# Changing a helical minibinder against a plant E2 enzyme

The target, a ubiquitin-conjugating (E2) enzyme from Pentapetalae: MAEKACVKRLQKEYRALCKEPVSHIVARPSPSDILEWHYVLEGSEGTPFSGGYYYGKIKFPQEYPYKPPGISMTTPNGRFMTQKKICLSMSDFHPESWNPMWSVSSILTGLLSFMMDTSPTTGSVNTTTVEKQRLAKSSMSFNCKNATFRKMFPEYVGEVQQAAAF

The starting binder, 88 residues long: NEHEVKLELAEVLLKQINAKLDFDEQHYDLSKRIEKGRSAGNRADYDKYKGLRKALEASFKVVDDKYDAKAAPIEKRLKIARNARLAQ

In silico complex, binder last:
Amino acid sequence: MAEKACVKRLQKEYRALCKEPVSHIVARPSPSDILEWHYVLEGSEGTPFSGGYYYGKIKFPQEYPYKPPGISMTTPNGRFMTQKKICLSMSDFHPESWNPMWSVSSILTGLLSFMMDTSPTTGSVNTTTVEKQRLAKSSMSFNCKNATFRKMFPEYVGEVQQAAAF
Amino acid sequence: NEHEVKLELAEVLLKQINAKLDFDEQHYDLSKRIEKGRSAGNRADYDKYKGLRKALEASFKVVDDKYDAKAAPIEKRLKIARNARLAQ
């Protein structure tokens, strides 16, 4: 069971993220598990990720914010291996670097920035700009095949896909 | 607008999360009582608390479905608002 202080902090962060939205980032907790958050990052114009929508998860420990979360990306993207933890200074790969004042907003802003950087890290992949662009174009179609994505982010489900759900 | 609809959805989801947390606490307590009855060989307690846990699970499903139903029209409005923004 999650600690009460962790739950209160995460609920506060969700409200704050909704009141002060961050460009290119959407995140919300699972209604069945406050410790499991789902996010979508929008690729920035002028990058190989432009037009891409990248879905993933953040898993918080019960000791959050005193211990960092784990972060993974599900959408094929050409930058990070999918379904594997991403090595970030703001993640549980680097607990020595973790700052308890950081928020979900800060973590996801850092992830988006790190995605644009070409520096290798544990769990990164090396692909061409053309491959990244191709994956960006197919990203939303990939996401919409995932039932959990459709449940968590129904606002991204296309009109054709919505109609077919009848 | 999309921002305001996101806030509406957040409040429904947070209520749903609180209901789940209350359920988890009660479910955990009943599970401890079931195990205590089993370990002590107390068949009456084991059967009683197992029945109560099953009833709790059923009642939570009703509550969870009600929150899903409350969220659904807000989710549709959010999709409309997002599509309108993207069409600009």
């Amino acid at each position: 069971m999650a600690e009460k202080a962790c739950v209160k902090r995460l609920q506060k962060e969700y409200r704050a993220l909704c009141k002060e939205p961050v460009s290119h980032i959407v995140a919300r907790p699972s209604p069945s598990d406050i410790l499991e958050w789902h996010y979508v990052l929008e690729g920035s114009e002028g990058t190989p990720f432009s037009g891409g929508y990248y879905y993933g998860k953040i898993k918080f420990p019960q000791e959050y914010p005193y211990k960092p979360p784990g972060i993974s990306m599900t959408t094929p993207n050409g930058r990070f291996m999918t379904q594997k933890k991403i090595c970030l200074s703001m993640s549980d790969f680097h607990p020595e670097s973790w700052n308890p004042m950081w928020s979900v907003s800060s973590i996801l802003t850092g992830l988006l920035s790190f995605m644009m950087d070409t520096s290798p890290t544990t769990g990164s992949v090396n692909t061409t700009t053309v491959e990244k662009q191709r994956l960006a174009k197919s990203s939303m179609s990939f996401n919409c095949k995932n039932a959990t994505f459709r449940k968590m982010f129904p606002e991204y489900v296309g009109e054709v896909q919505q109609a077919a759900a009848f | 607008n999309e921002h305001e609809v996101k806030l509406e959805l957040a409040e429904v989801l947070l209520k749903q999360i609180n209901a789940k947390l209350d359920f988890d606490e009660q479910h955990y307590d009943l599970s401890k009582r079931i195990e205590k009855g089993r370990s002590a060989g107390n068949r009456a307690d084991y059967d009683k608390y197992k029945g109560l846990r099953k009833a709790l699970e059923a009642s939570f499903k009703v509550v969870d479905d009600k929150y899903d139903a409350k969220a659904a029209p807000i989710e549709k409005r959010l999709k409309i608002a997002r599509n309108a923004r993207l069409a600009q």

The binder's first helix lay along a helical stretch of the target that includes Q11, Y14, R15 and C18, and reached the target's P29 to I34 segment. Its second helix met the target around P154 to V157.

All structures and outcomes here were computed, and no affinity was measured. Each round changed the parent, meaning the best binder so far, and was compared with it.

## Round 1: E11→W and Q16→Y

The binder's E11 formed a salt bridge with target R15, and its Q16 rested on target P31. With both made aromatic, predicted affinity fell sharply, and the parent stayed. No reliable pose emerged. Losing the charge pair or adding bulk could have been responsible.

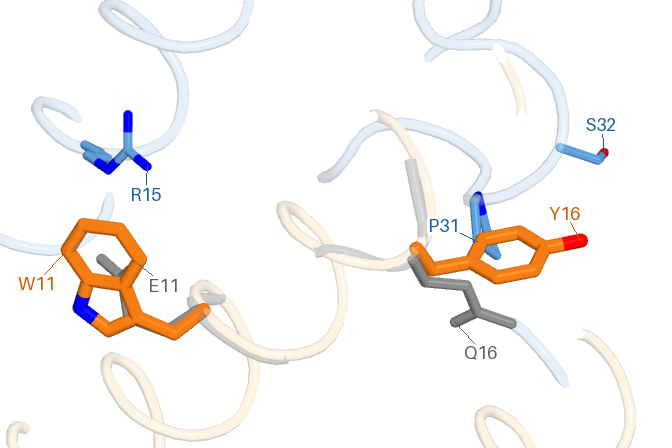
E11→W and Q16→Y laid onto the parent's pose near target R15, P31 and S32, with old side chains gray, new ones orange and target residues blue. In every panel, a dashed line is a polar contact in that particular model; only those that persist from model to model count as bonds in the text.

## Round 2: E11→L and K20→R

Here the E11 salt bridge was changed along with K20, which touched target S32 and hydrogen-bonded to its backbone. The variant ranked far worse and could not be placed with confidence. Both rounds had removed the acid facing target R15, which suggests it mattered, though neither changed it alone.

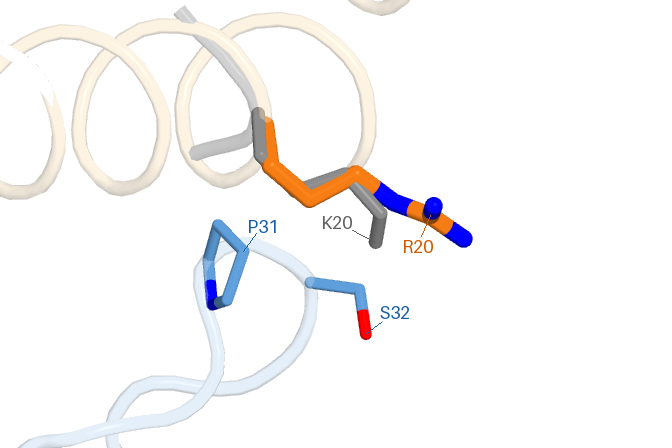
K20→R laid onto the parent's pose near target P31 and S32.

## Round 3: D64→N

D64, in the binder's second helix, had no steady contact with the target. Swapping the acid for its neutral amide raised predicted affinity, and this became the parent. N64 made no steady contact either, so the contacts do not explain the gain.

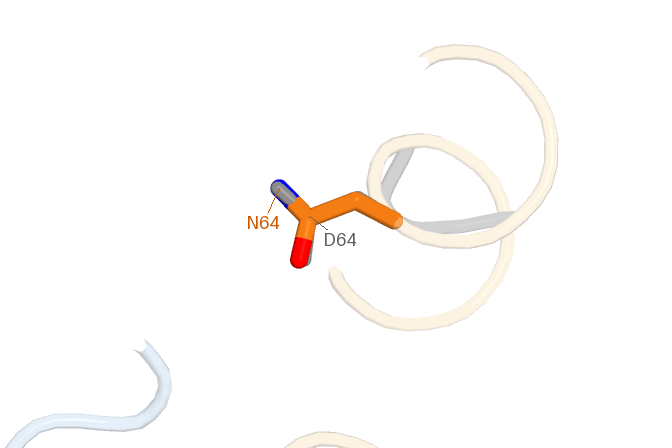
D64→N, with no target residue close enough to draw.

## Round 4: N83→Q

N83, near the end of the second helix, also lacked a steady target partner. The longer amide left the ranking about level and was not kept. Q83 still found no partner.

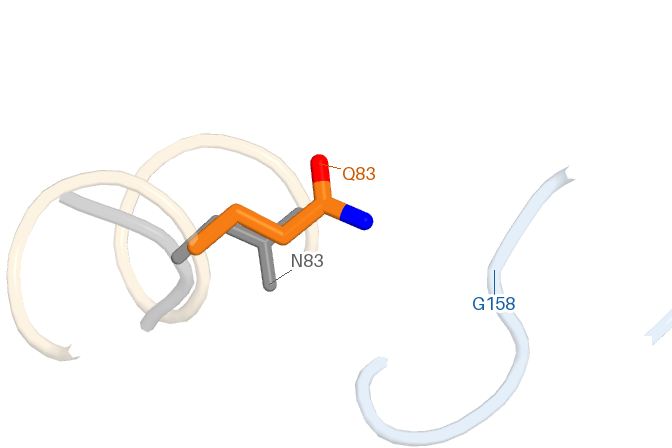
N83→Q near target G158.

## Round 5: K79→R

The binder's K79 lay against target E155 and hydrogen-bonded to the backbone of target V157. Predicted affinity held steady, so lysine stayed. R79 kept the E155 contact without the hydrogen bond, suggesting that this bond was not essential.

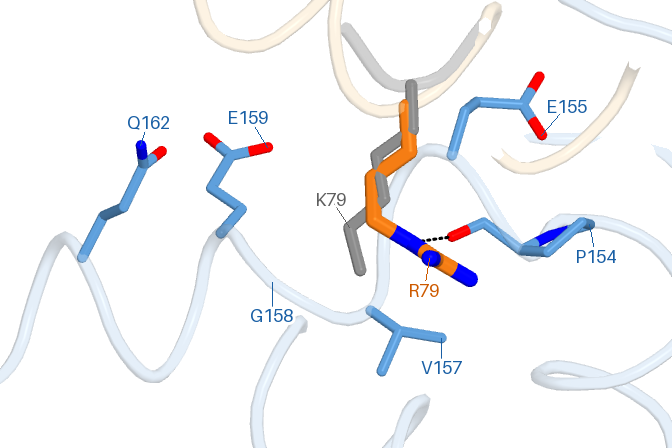
K79→R near target P154, E155, V157, G158 and E159.

## Round 6: A10→K

The binder's small A10 sat against target Y14. Predicted affinity dropped steeply with lysine, which was discarded. There was no trustworthy pose to inspect, but a positive charge would plausibly be unwelcome in a partly buried spot near target R15.

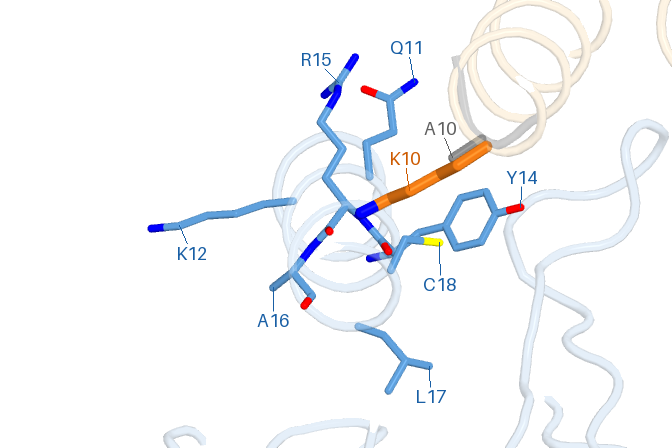
A10→K laid onto the parent's pose near target Q11, Y14, R15 and C18.

## Round 7: E25→N

E25 in the first helix only grazed target M1. The variant ranked about the same and was set aside. N25 made fuller contact with M1, but touching the target's chain end apparently added little.

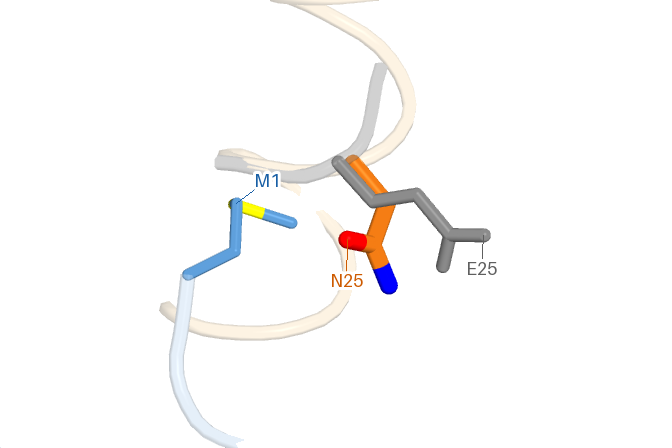
E25→N beside target M1.

## Round 8: L13→F and R82→F

The binder's L13 touched target Y14 and P31, while its R82 touched target E155 and Y156. Two phenylalanines left predicted affinity essentially unchanged, and neither was kept. Each retained the old partners, but binder H3 lost its contact with target K19, and binder K20 its hydrogen bond to target S32. The rings seemed to fit, with no net benefit.

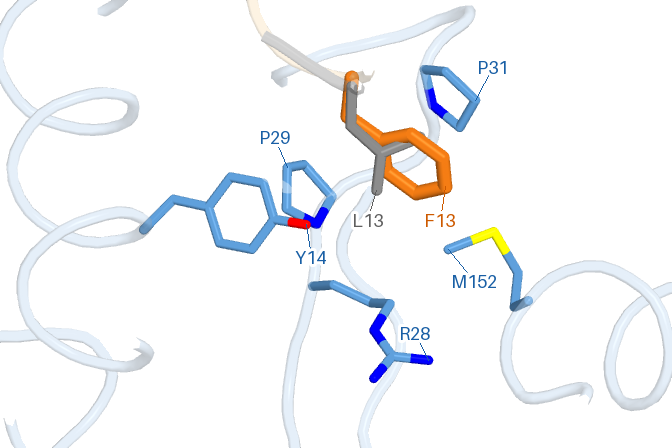
L13→F near target Y14, R28, P29, P31 and M152.

## Round 9: E75→F

E75, in the second helix, lay against target P154. Predicted affinity rose, and F75 joined N64 in the parent. The new ring also rested on P154, while binder R82 lost its contact with target E155. An aromatic face probably suits proline's nonpolar ring better than a carboxylate does, and the change also removed a negative charge near target E155.

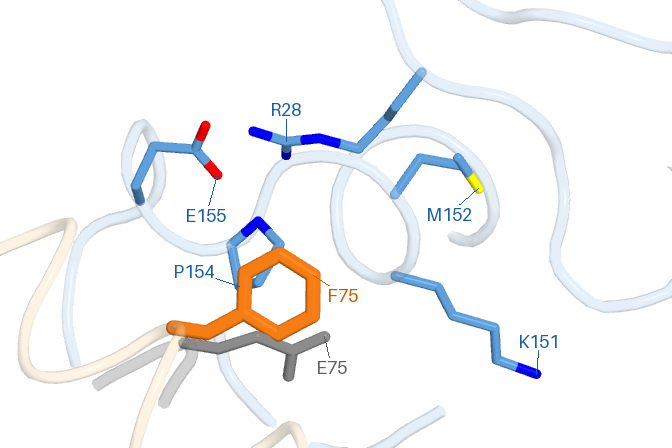
E75→F near target R28, K151, M152, P154 and E155.

## Round 10: K32→R and F75→E

The binder's K32 had no steady target contact, and F75 sat on target P154. This pair ranked worse, so the parent stood. R32 stayed clear of the target, E75 touched P154, and binder R82 regained target E155. Because round 9 had isolated position 75, losing the ring is the likely cause.

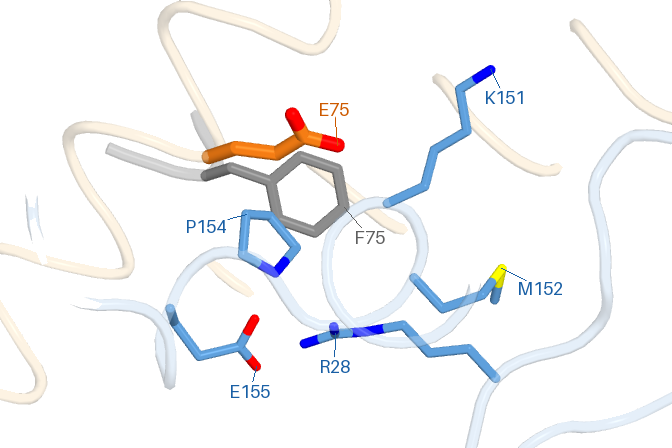
F75→E near target R28, K151, M152, P154 and E155.

## Round 11: K6→M and N18→Q

The binder's K6 brushed target C18 and V26, and its N18 hydrogen-bonded to target Q11. The ranking hardly moved, and neither change was retained. M6 settled on V26, Q18 preserved the hydrogen bond, and binder A10 gained contact with target C18. These modest additions apparently counted for little.

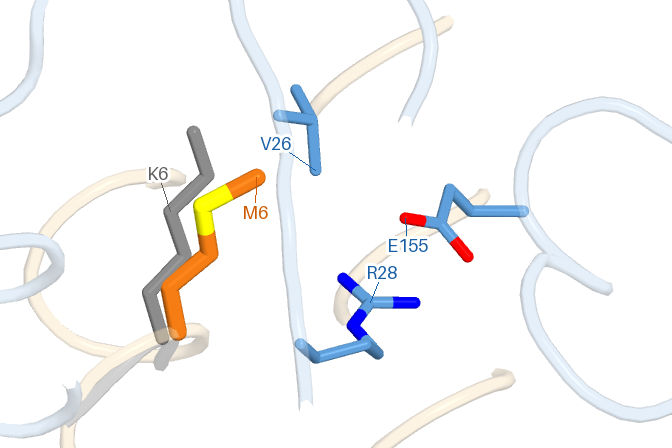
K6→M near target V26, R28 and E155.

## Round 12: D68→W and R82→M

In the second helix, D68 had no steady partner and R82 touched target Y156. Predicted affinity stayed about where it was, as did the parent. W68 reached target P31 and K151, and M82 touched target E155 and Y156. Like round 8, this suggested that position 82 did not need a charge.

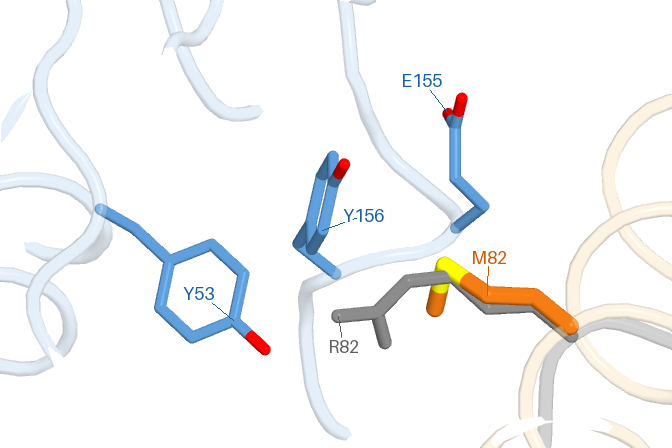
R82→M near target Y53, E155 and Y156.

## Round 13: N18→Q

This time the binder's N18, hydrogen-bonded to target Q11, was changed alone. The variant ranked level with the parent and was not adopted. Q18 kept the bond, and binder A10 again picked up target C18. Either amide seemed able to serve here.

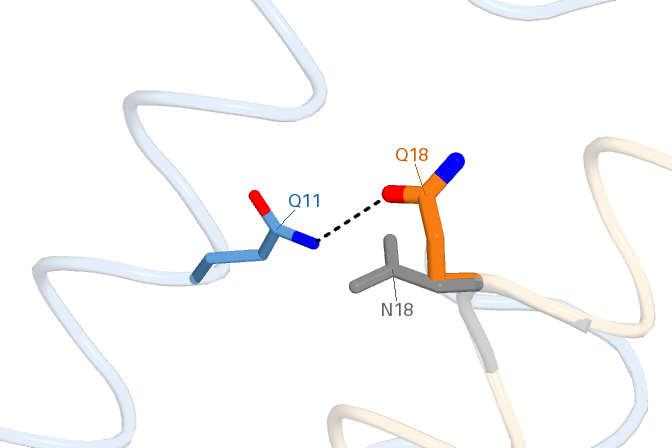
N18→Q beside target Q11.

## Round 14: F75→Y

The binder's F75 covered target P154. Adding a hydroxyl made no clear difference to predicted affinity, so phenylalanine remained. Y75 lay on the same proline, consistent with the shared aromatic ring being the useful feature.

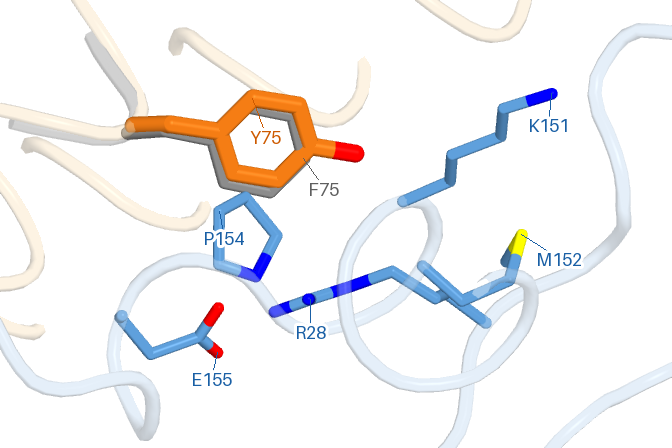
F75→Y near target R28, K151, M152, P154 and E155.

## Round 15: L9→S and I17→K

The binder's L9 lightly touched target Y14 and R28, whereas its I17 nestled among target P29, S30, P31 and I34. The variant ranked much worse and was dropped. Its pose was uncertain. Burying a lysine in that largely nonpolar patch is the likelier cause, but serine may also have weakened the helix.

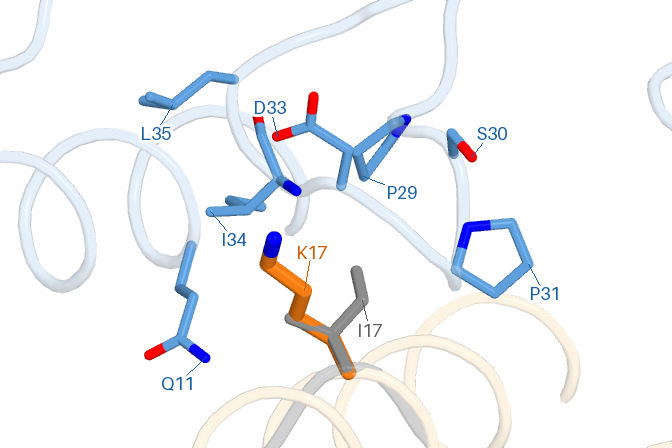
I17→K laid onto the parent's pose near target P29, S30, P31 and I34.

## Round 16: L7→N

The binder's L7 lay against target C18 and K19. Predicted affinity was little changed, and leucine stayed. N7 touched only C18, which binder A10 now reached as well. This position evidently did not depend on a large hydrophobic side chain.

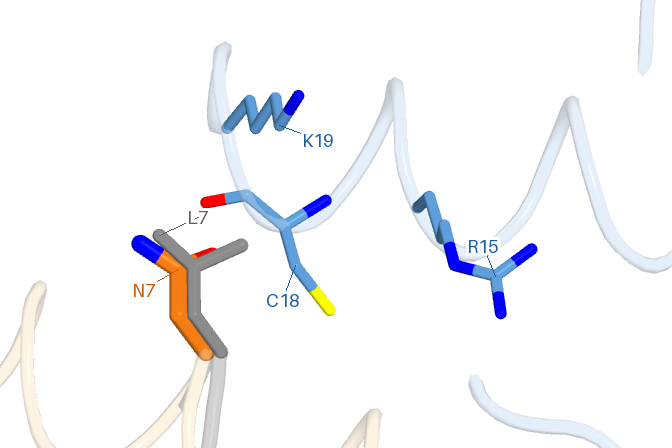
L7→N near target R15, C18 and K19.

## Round 17: A10→M and Y28→V

The binder's A10 touched target Y14, and its Y28 had no steady target contact. Predicted affinity rose, and both changes entered the parent. M10 spread across target Y14, R15 and C18, while V28 only skimmed target M1. Methionine filling spare room is an attractive explanation, although neither change was tested alone. Its fit suggests that lysine's trouble in round 6 was charge more than length.

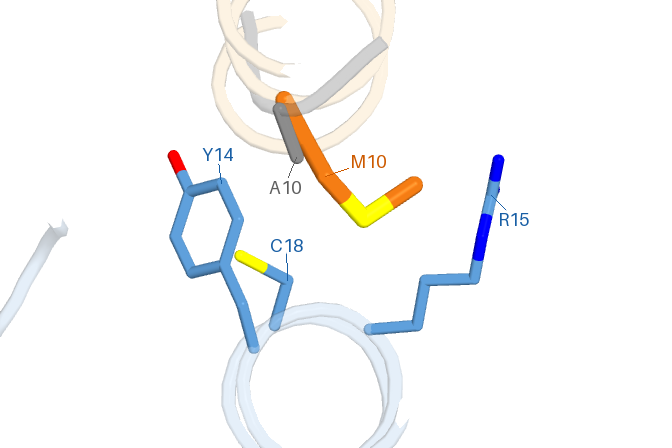
A10→M beside target Y14, R15 and C18.

## Round 18: D68→W

D68, still without a steady target partner, was now changed by itself. The result ranked about equal to the parent, which was retained. W68 again reached target P31 and K151, and binder D24 gained contact with target M1. As in round 12, wider contact brought no predicted advantage.

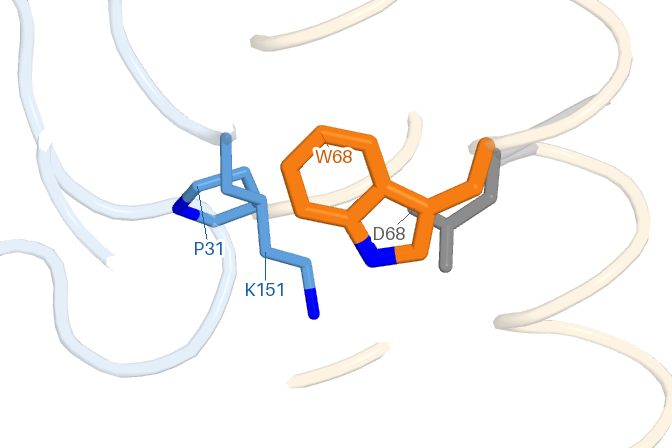
D68→W beside target P31 and K151.

## The final design

The best design came from round 17 and carried A10→M, Y28→V, D64→N and E75→F. It ranked far better than the start, with a confidently predicted interface.

Its sequence: NEHEVKLELMEVLLKQINAKLDFDEQHVDLSKRIEKGRSAGNRADYDKYKGLRKALEASFKVVNDKYDAKAAPIFKRLKIARNARLAQ

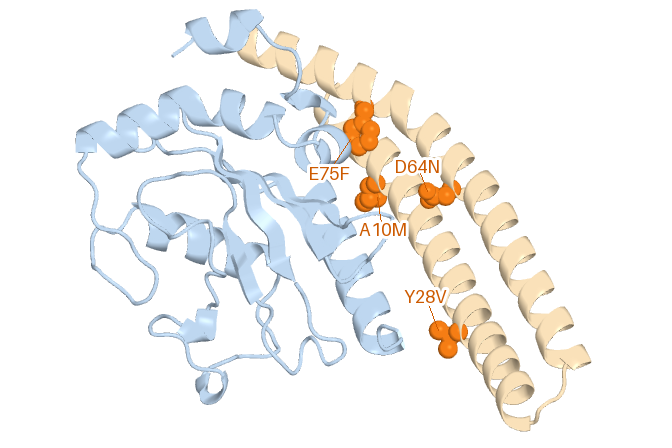
The final complex, with the target pale blue, the binder pale orange and side chains that differ from the start as orange spheres.

## What this target wants from a binder

The predictions favor a nonpolar face on the binder's first helix, with M10, L13 and L14 around target Y14, and I17 against target P29, P31 and I34. Polar contacts flank it: binder E11 pairs with target R15, an amide at binder position 18 meets target Q11, and binder K20 reaches the backbone of target S32. Support for M10, E11 and I17 comes from paired changes, while L14 was never varied.

On the second helix, the predictions favor an aromatic ring, F or Y, at position 75 over target P154. They also favor N over D at binder position 64, for unexplained reasons. Binder positions 7, 25, 68, 79, 82 and 83 tolerated the changes tried without improving.

The models argue against lysine at binder position 10 and glutamate at 75 and, less certainly, against burying a charge at 17 or removing the acid at 11.